Mutating a minibinder against a helix-turn-helix domain-containing protein

The target, a helix-turn-helix domain-containing protein: MEDRWLSVEEIAQYLGISKDTVYTWISRKKMPAHKIGRLWKFRKDEVDTWVRDGKARNFKEGEDQ

The starting binder: QSLRDKLEAAKVELVKKLKNTPGLSKDALKLYNFFASRSADELLEKFSKMSVDELNLIQIDIMAIYYKYPGEEGEEMADVMEEIIEEKQ

Here is the predicted structure of the unmutated complex.
């Protein structure tokens, strides 16, 4: 079953990064995230756009448009 | 009970976790020193002068530590930080 709101674990798996890296990208690269209490939730489409816009330098260097 | 008492308990637990964890990263050592060197009263005073954005960054750093060094219980500091953040909002 697909979840519209992704957890830190789910977005980490989606991007192929560690959970601690997800937290770093929220703070240092302004990865789009939505705080619910102390939990962070993600929308796949927002993160995909952020990657395509080159805001995550590692993905921009390896991707074609 | 009180936010001060919760912070003291959470501080003791986080400091104990990090003190007992071999091979801490440089970032984890900085966080350890930040909490270990300050009383609960000093922490509350410091947090009262911080913005919500600054407090969120501390909470994010705490969560990164919990995931990098998994263990039993030890996320209470993130819960206490949330109470502090909510009080400012």
């Amino acid at each position: 079953m697909e979840d519209r709101w992704l957890s830190v674990e789910e977005i980490a798996q989606y991007l192929g990064i560690s959970k601690d890296t997800v937290y770093t990208w929220i703070s240092r690269k302004k990865m789009p995230a939505h705080k619910i209490g102390r939990l962070w939730k993600f929308r796949k489409d927002e993160v995909d756009t952020w990657v395509r816009d080159g805001k995550a330098r590692n993905f921009k260097e390896g991707e074609d448009q | 009970q009180s936010l001060r008492d919760k912070l003291e308990a959470a501080k003791v637990e986080l400091v104990k976790k990090l003190k007992n964890t071999p091979g801490l990263s440089k970032d984890a050592l900085k966080l350890y020193n930040f909490f270990a060197s300050r009383s609960a009263d000093e922490l509350l005073e410091k947090f009262s002068k911080m913005s919500v954005d600054e407090l969120n960054l501390i909470q994010i750093d705490i969560m990164a530590i919990y995931y990098k060094y998994p263990g039993e219980e030890g996320e209470e500091m993130a819960d206490v930080m949330e109470e502090i953040i909510e009080e400012k909002q």

Every structure and every effect of a mutation described here was predicted by computation, not measured.

Step 1. Mutating leucine 57 to aspartate, in helix 4 of the binder, was predicted to impair binding severely relative to the template (the best design so far, here the starting one). Leu57 had rested against the target's Ser27, and the variant could not be placed with confidence. A short, charged side chain probably made a poor substitute for that nonpolar contact.

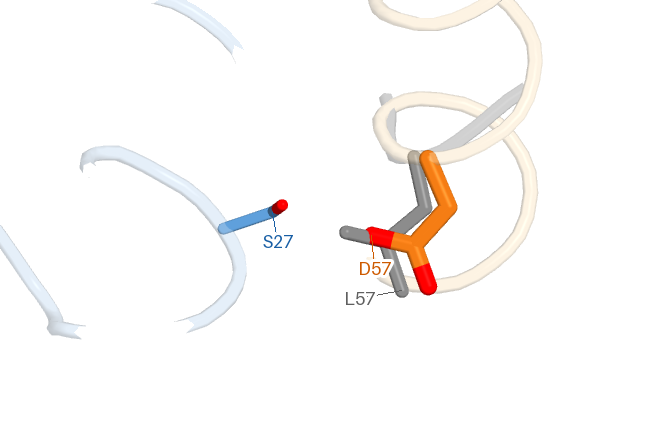
Leucine 57 to aspartate near the target's Ser27, overlaid on the template's pose, with the old side chain gray, the new one orange and target residues blue. These views use one predicted model apiece and draw its polar contacts as dashes; the text goes by what most predictions agree on, which may be fewer bonds.

Step 2. With glutamine 59 changed to tryptophan and alanine 64 to tyrosine, both in helix 4, the modelled interface deteriorated sharply. Gln59 had hydrogen-bonded to the target's Lys35 and leaned on Arg38, while Ala64 only grazed its Asp20 and Tyr23. No reliable pose emerged. The loss of a hydrogen bond or crowding by either ring could have been responsible.

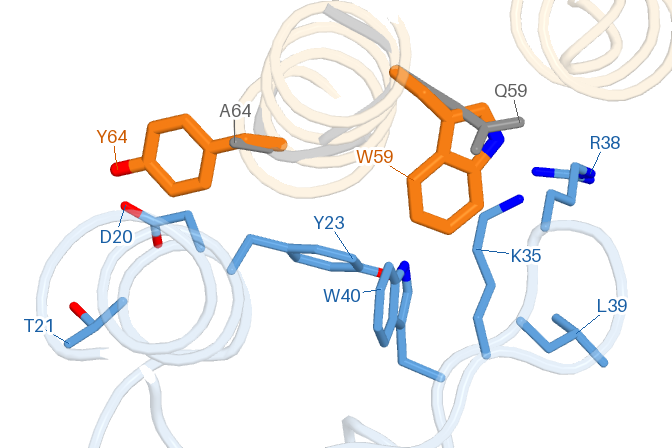
Glutamine 59 to tryptophan and alanine 64 to tyrosine, overlaid on the template's pose near the target's Asp20, Tyr23, Lys35 and Arg38.

Step 3. Changing isoleucine 60 to lysine, also in helix 4, greatly weakened predicted binding. Ile60 had sat against the target's Tyr23 and Trp40, and the variant's placement was uncertain. Burying a charge costs favorable contacts with water, so this aromatic patch likely needed a hydrophobic partner.

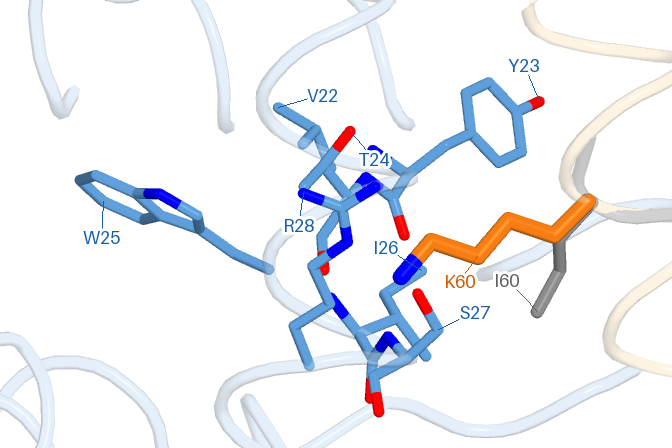
Isoleucine 60 to lysine, overlaid on the template's pose near the target's Tyr23, Ile26 and Ser27.

Step 4. Methionine 63 to valine, one helical turn further on, left the modelled interface about as good as before. Both side chains touched the target's Tyr23. The binder's Ile60 gained contact with the target's Ile26, while its Glu75 and Ala78 stopped packing against Arg38. A smaller hydrophobic residue was apparently tolerated, but the template was kept.

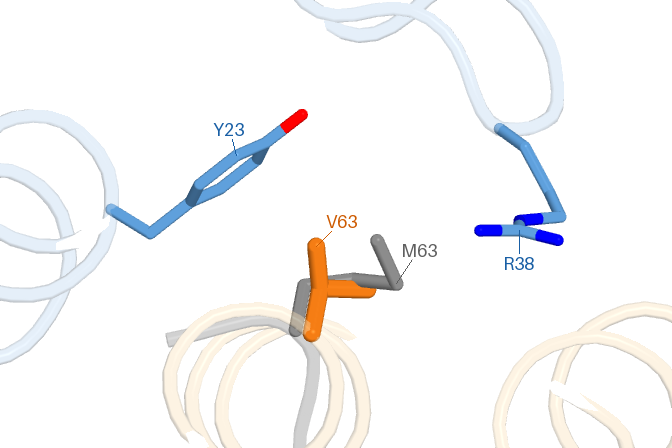
Methionine 63 to valine beside the target's Tyr23 and Arg38, with the old binder overlaid on the new pose.

Step 5. Mutating methionine 63 to tryptophan was predicted to impair binding heavily. Methionine had lain against the target's Tyr23, but the tryptophan variant found no dependable pose. Its broad, rigid double ring may not have fitted the space there.

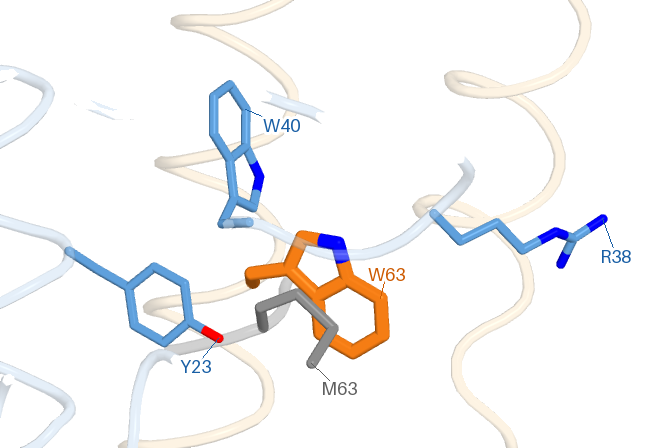
Methionine 63 to tryptophan near the target's Tyr23, Arg38 and Trp40.

Step 6. The modelled interface deteriorated when alanine 64 was changed to lysine. Alanine had only brushed the target's Asp20 and Tyr23. Lysine might in principle have paired with the aspartate, but the complex could not be modelled confidently. A long side chain may have been hard to accommodate here.

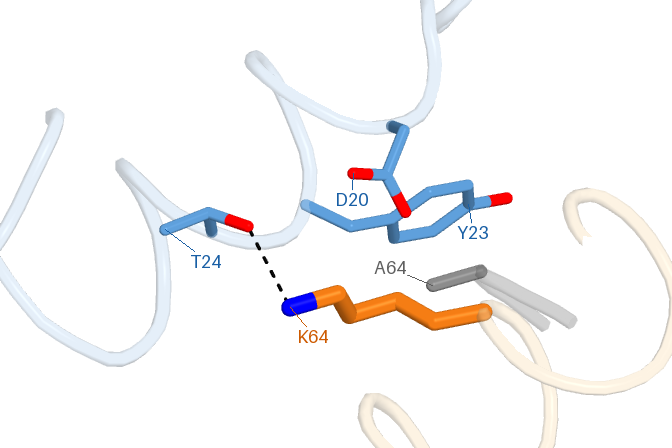
Alanine 64 to lysine near the target's Asp20, Tyr23 and Thr24.

Step 7. Glutamate 75 to methionine, in a binder loop, together with glutamate 82 to arginine, in helix 5, caused a large fall in predicted binding. Glu75 had formed a salt bridge with the target's Arg38, and Glu82 one with its Lys35. The variant had no trustworthy pose. Removing two acids and adding a base plausibly spoiled the charge match, though neither mutation's share could be separated.

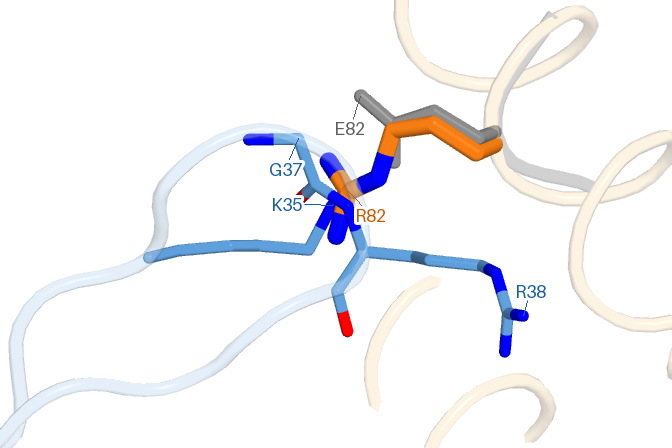
Glutamate 82 to arginine, overlaid on the template's pose near the target's Lys35, Gly37 and Arg38.

Step 8. Changing aspartate 79 to lysine, in helix 5, made the modelled interface far worse. Asp79 had packed and formed a salt bridge with the target's Arg38, and the variant could not be positioned reliably. Reversing the charge probably turned attraction into repulsion.

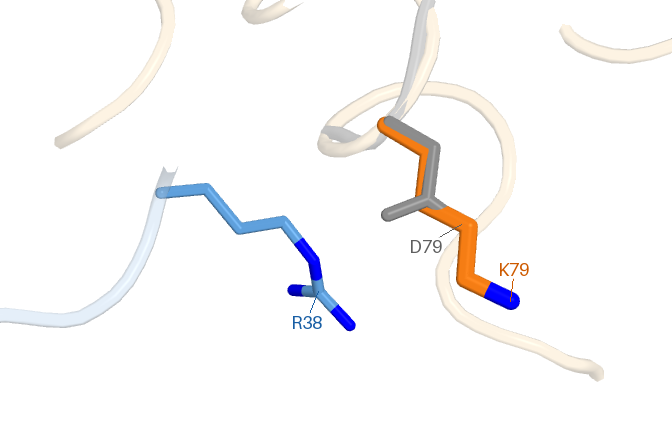
Aspartate 79 to lysine, overlaid on the template's pose beside the target's Arg38.

Step 9. Aspartate 53 to glutamate, in helix 4, was predicted to improve binding. Neither residue touched the target consistently, so the contacts did not explain the gain. Glutamate generally suits helices better than aspartate and may have steadied this one. The variant became the template.

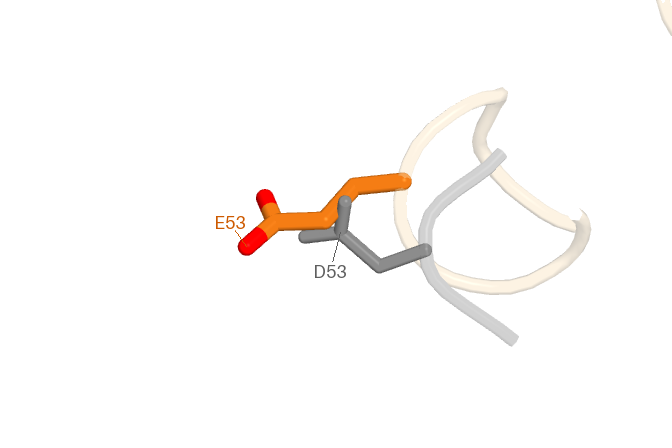
Aspartate 53 to glutamate, with no target residue near enough to be drawn.

Step 10. With methionine 63 changed to tyrosine, the modelled interface improved. Tyr63 kept the contact with the target's Tyr23, where its single ring may have offered aromatic packing without tryptophan's bulk. The binder's Asn56 traded packing against the target's Lys35 for a hydrogen bond to it and also reached Trp40, while Glu75 lost its hold on Arg38. Tyr63 joined Glu53 in the template.

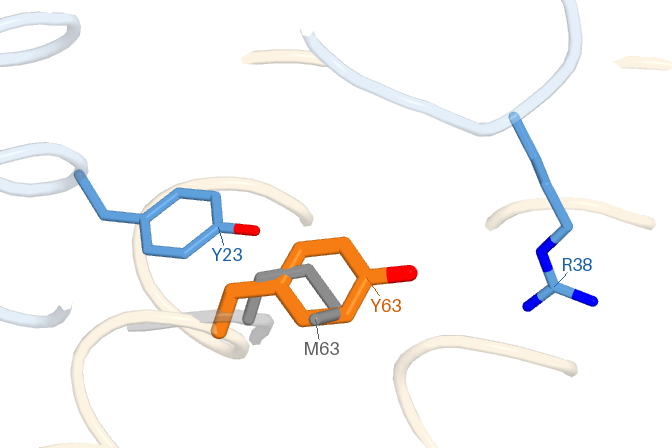
Methionine 63 to tyrosine near the target's Tyr23 and Arg38.

Step 11. Mutating isoleucine 60 to leucine and tyrosine 63 back to methionine was predicted to improve binding further. Ile60 had by then touched the target's Tyr23, Ile26 and Trp40; Leu60 kept all three and added Ser27. Met63 stayed against Tyr23. The binder's Glu75 regained its salt bridge to the target's Arg38, while Asn56 again packed against Lys35 and Glu82 against Gly37. Only Leu60 distinguished this variant from the step 9 design, which pointed to leucine as the source of the gain, perhaps because its shape fitted the patch better. The new template carried Glu53, Leu60 and Met63.

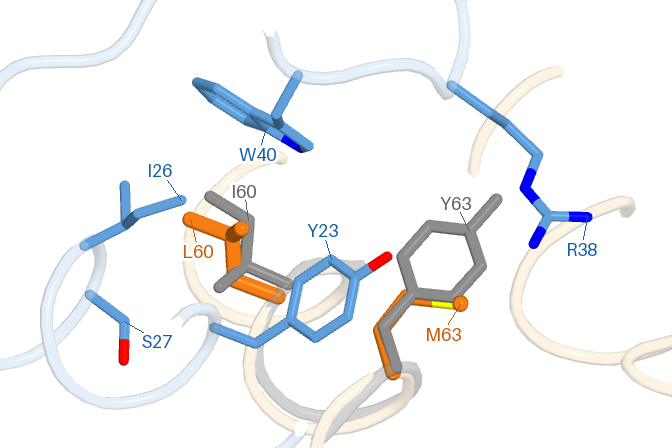
Isoleucine 60 to leucine and tyrosine 63 to methionine among the target's Tyr23, Ile26, Ser27, Arg38 and Trp40.

Step 12. Tyrosine 67 to aspartate, in helix 4, combined with glutamate 82 to lysine, sharply reduced predicted binding. Tyr67 had covered the target's Lys19, Asp20 and Tyr23, and Glu82 had paired with its Lys35. No credible pose remained. Each mutation could have brought like charges together, at Asp20 and Lys35 respectively, and the first also removed a broad packing surface. Either might have been enough.

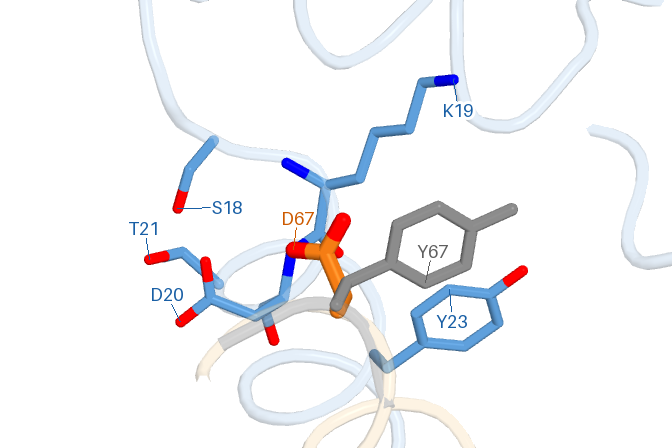
Tyrosine 67 to aspartate, overlaid on the template's pose near the target's Lys19, Asp20 and Tyr23.

Step 13. When alanine 64 was mutated to tyrosine on its own, the modelled interface deteriorated greatly. Ala64 had rested on the target's Asp20; Tyr64 added a hydrogen bond to it and reached Tyr23, and the binder's Lys68 gained a salt bridge to Asp20. However, the binder's Asp61 lost its hydrogen bond to the target's Ser27 and its salt bridge to Arg28, and Met63 shifted from Tyr23 to Arg38. The bulky ring seemed to have displaced helix 4, at a cost its new contacts did not repay.

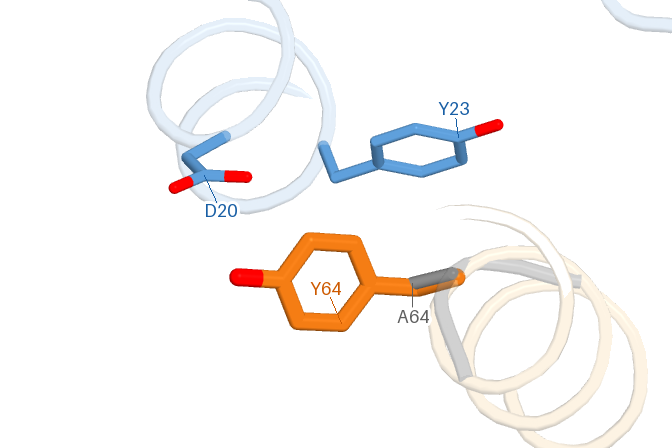
Alanine 64 to tyrosine beside the target's Asp20 and Tyr23, with the old binder overlaid on the new pose.

Step 14. Leucine 57 to aspartate, repeated on the current template, was again predicted to impair binding severely. Leu57 had still been lying against the target's Ser27, and the variant's pose was once more uncertain. The gains elsewhere evidently could not make up for this mutation.

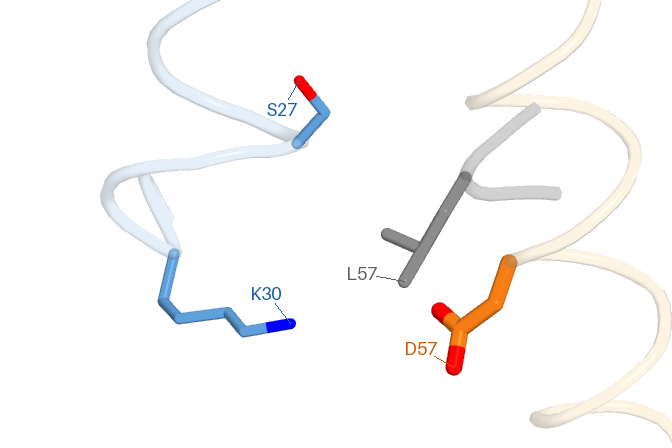
Leucine 57 to aspartate near the target's Ser27 and Lys30.

Step 15. Pairing leucine 57 to aspartate with glutamate 75 to aspartate also gave a much poorer modelled interface. The original residues had touched the target's Ser27 and formed a salt bridge with its Arg38, respectively, and no secure placement was found for the variant. Asp57 alone had caused a large loss, so little could be learned about Asp75.

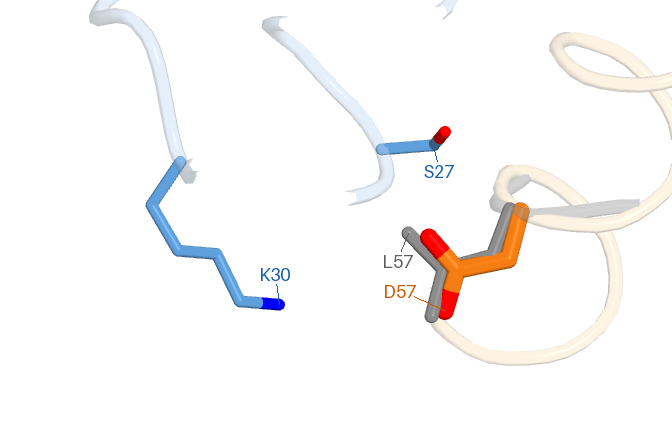
Leucine 57 to aspartate, overlaid on the template's pose near the target's Ser27 and Lys30.

Step 16. Predicted binding weakened with glutamate 75 changed to aspartate and aspartate 79 to asparagine. Both original residues had formed salt bridges with the target's Arg38, and neither replacement kept a steady contact. The binder's Glu86 paired with Arg38 instead, while Glu82 left Gly37. Shortening one acid and neutralizing the other probably cost more than the substitute bridge supplied.

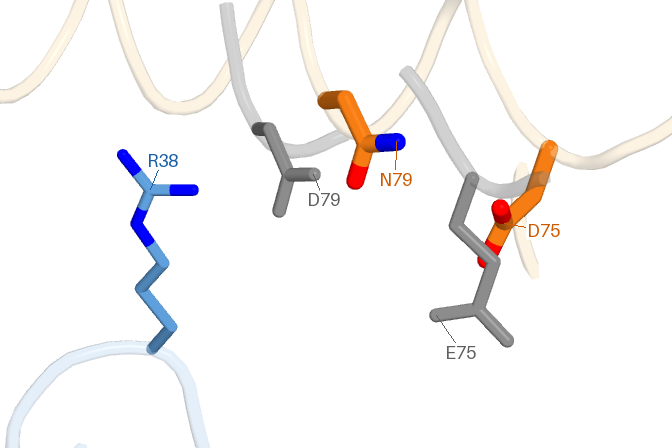
Glutamate 75 to aspartate and aspartate 79 to asparagine near the target's Arg38.

Step 17. Aspartate 61 to glutamate, in helix 4, along with aspartate 79 to arginine, was predicted to impair binding greatly. Glu61 preserved the hydrogen bond to the target's Ser27 and the salt bridge to Arg28. Arg79, however, made no lasting contact, and the binder's Glu75 also lost Arg38, which paired with Glu86 instead; Glu82 again left Gly37. In light of step 8, the charge reversal was the likelier cause, although Glu61 was never tested alone.

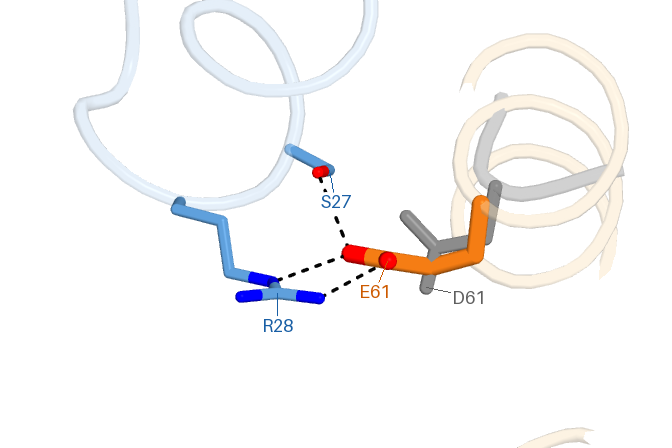
Aspartate 61 to glutamate beside the target's Ser27 and Arg28.

The best design was the template from step 11: QSLRDKLEAAKVELVKKLKNTPGLSKDALKLYNFFASRSADELLEKFSKMSVEELNLIQLDIMAIYYKYPGEEGEEMADVMEEIIEEKQ

It differed from the start by only two mutations, aspartate 53 to glutamate and isoleucine 60 to leucine. Its modelled interface was far better and was predicted with confidence.

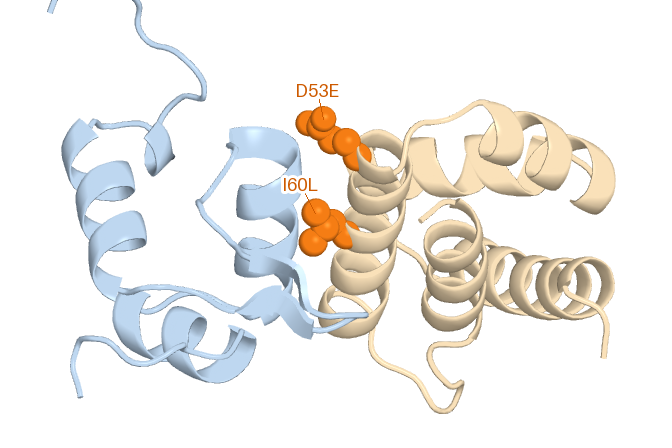
The final complex, with the target pale blue, the binder pale orange and the side chains that differ from the start shown as orange spheres.

Against this target, the predictions favored a hydrophobic face on helix 4, supported by acidic side chains. At binder position 60, leucine best suited the target's Tyr23, Ile26, Ser27 and Trp40, and position 57 preferred leucine to aspartate against Ser27. Position 63 accepted methionine, valine or tyrosine beside the target's Tyr23, and position 64 did best as a small alanine. Glutamate was favored at 53, without steady target contact.

The best model also paired the binder's Glu75 and Asp79 with the target's Arg38, Glu82 with Lys35, and Asp27 and Asp61 with Arg28. The binder's Asn56 and Gln59 met the target's Lys35, and Tyr67 covered Lys19, Asp20 and Tyr23. Of these binder residues, only Asp79 was mutated alone, so the case for the others was less direct. The predictions argued against aspartate at 57, lysine at 60, tryptophan at 63, large side chains at 64, and positive charges facing the target's Lys35 and Arg38.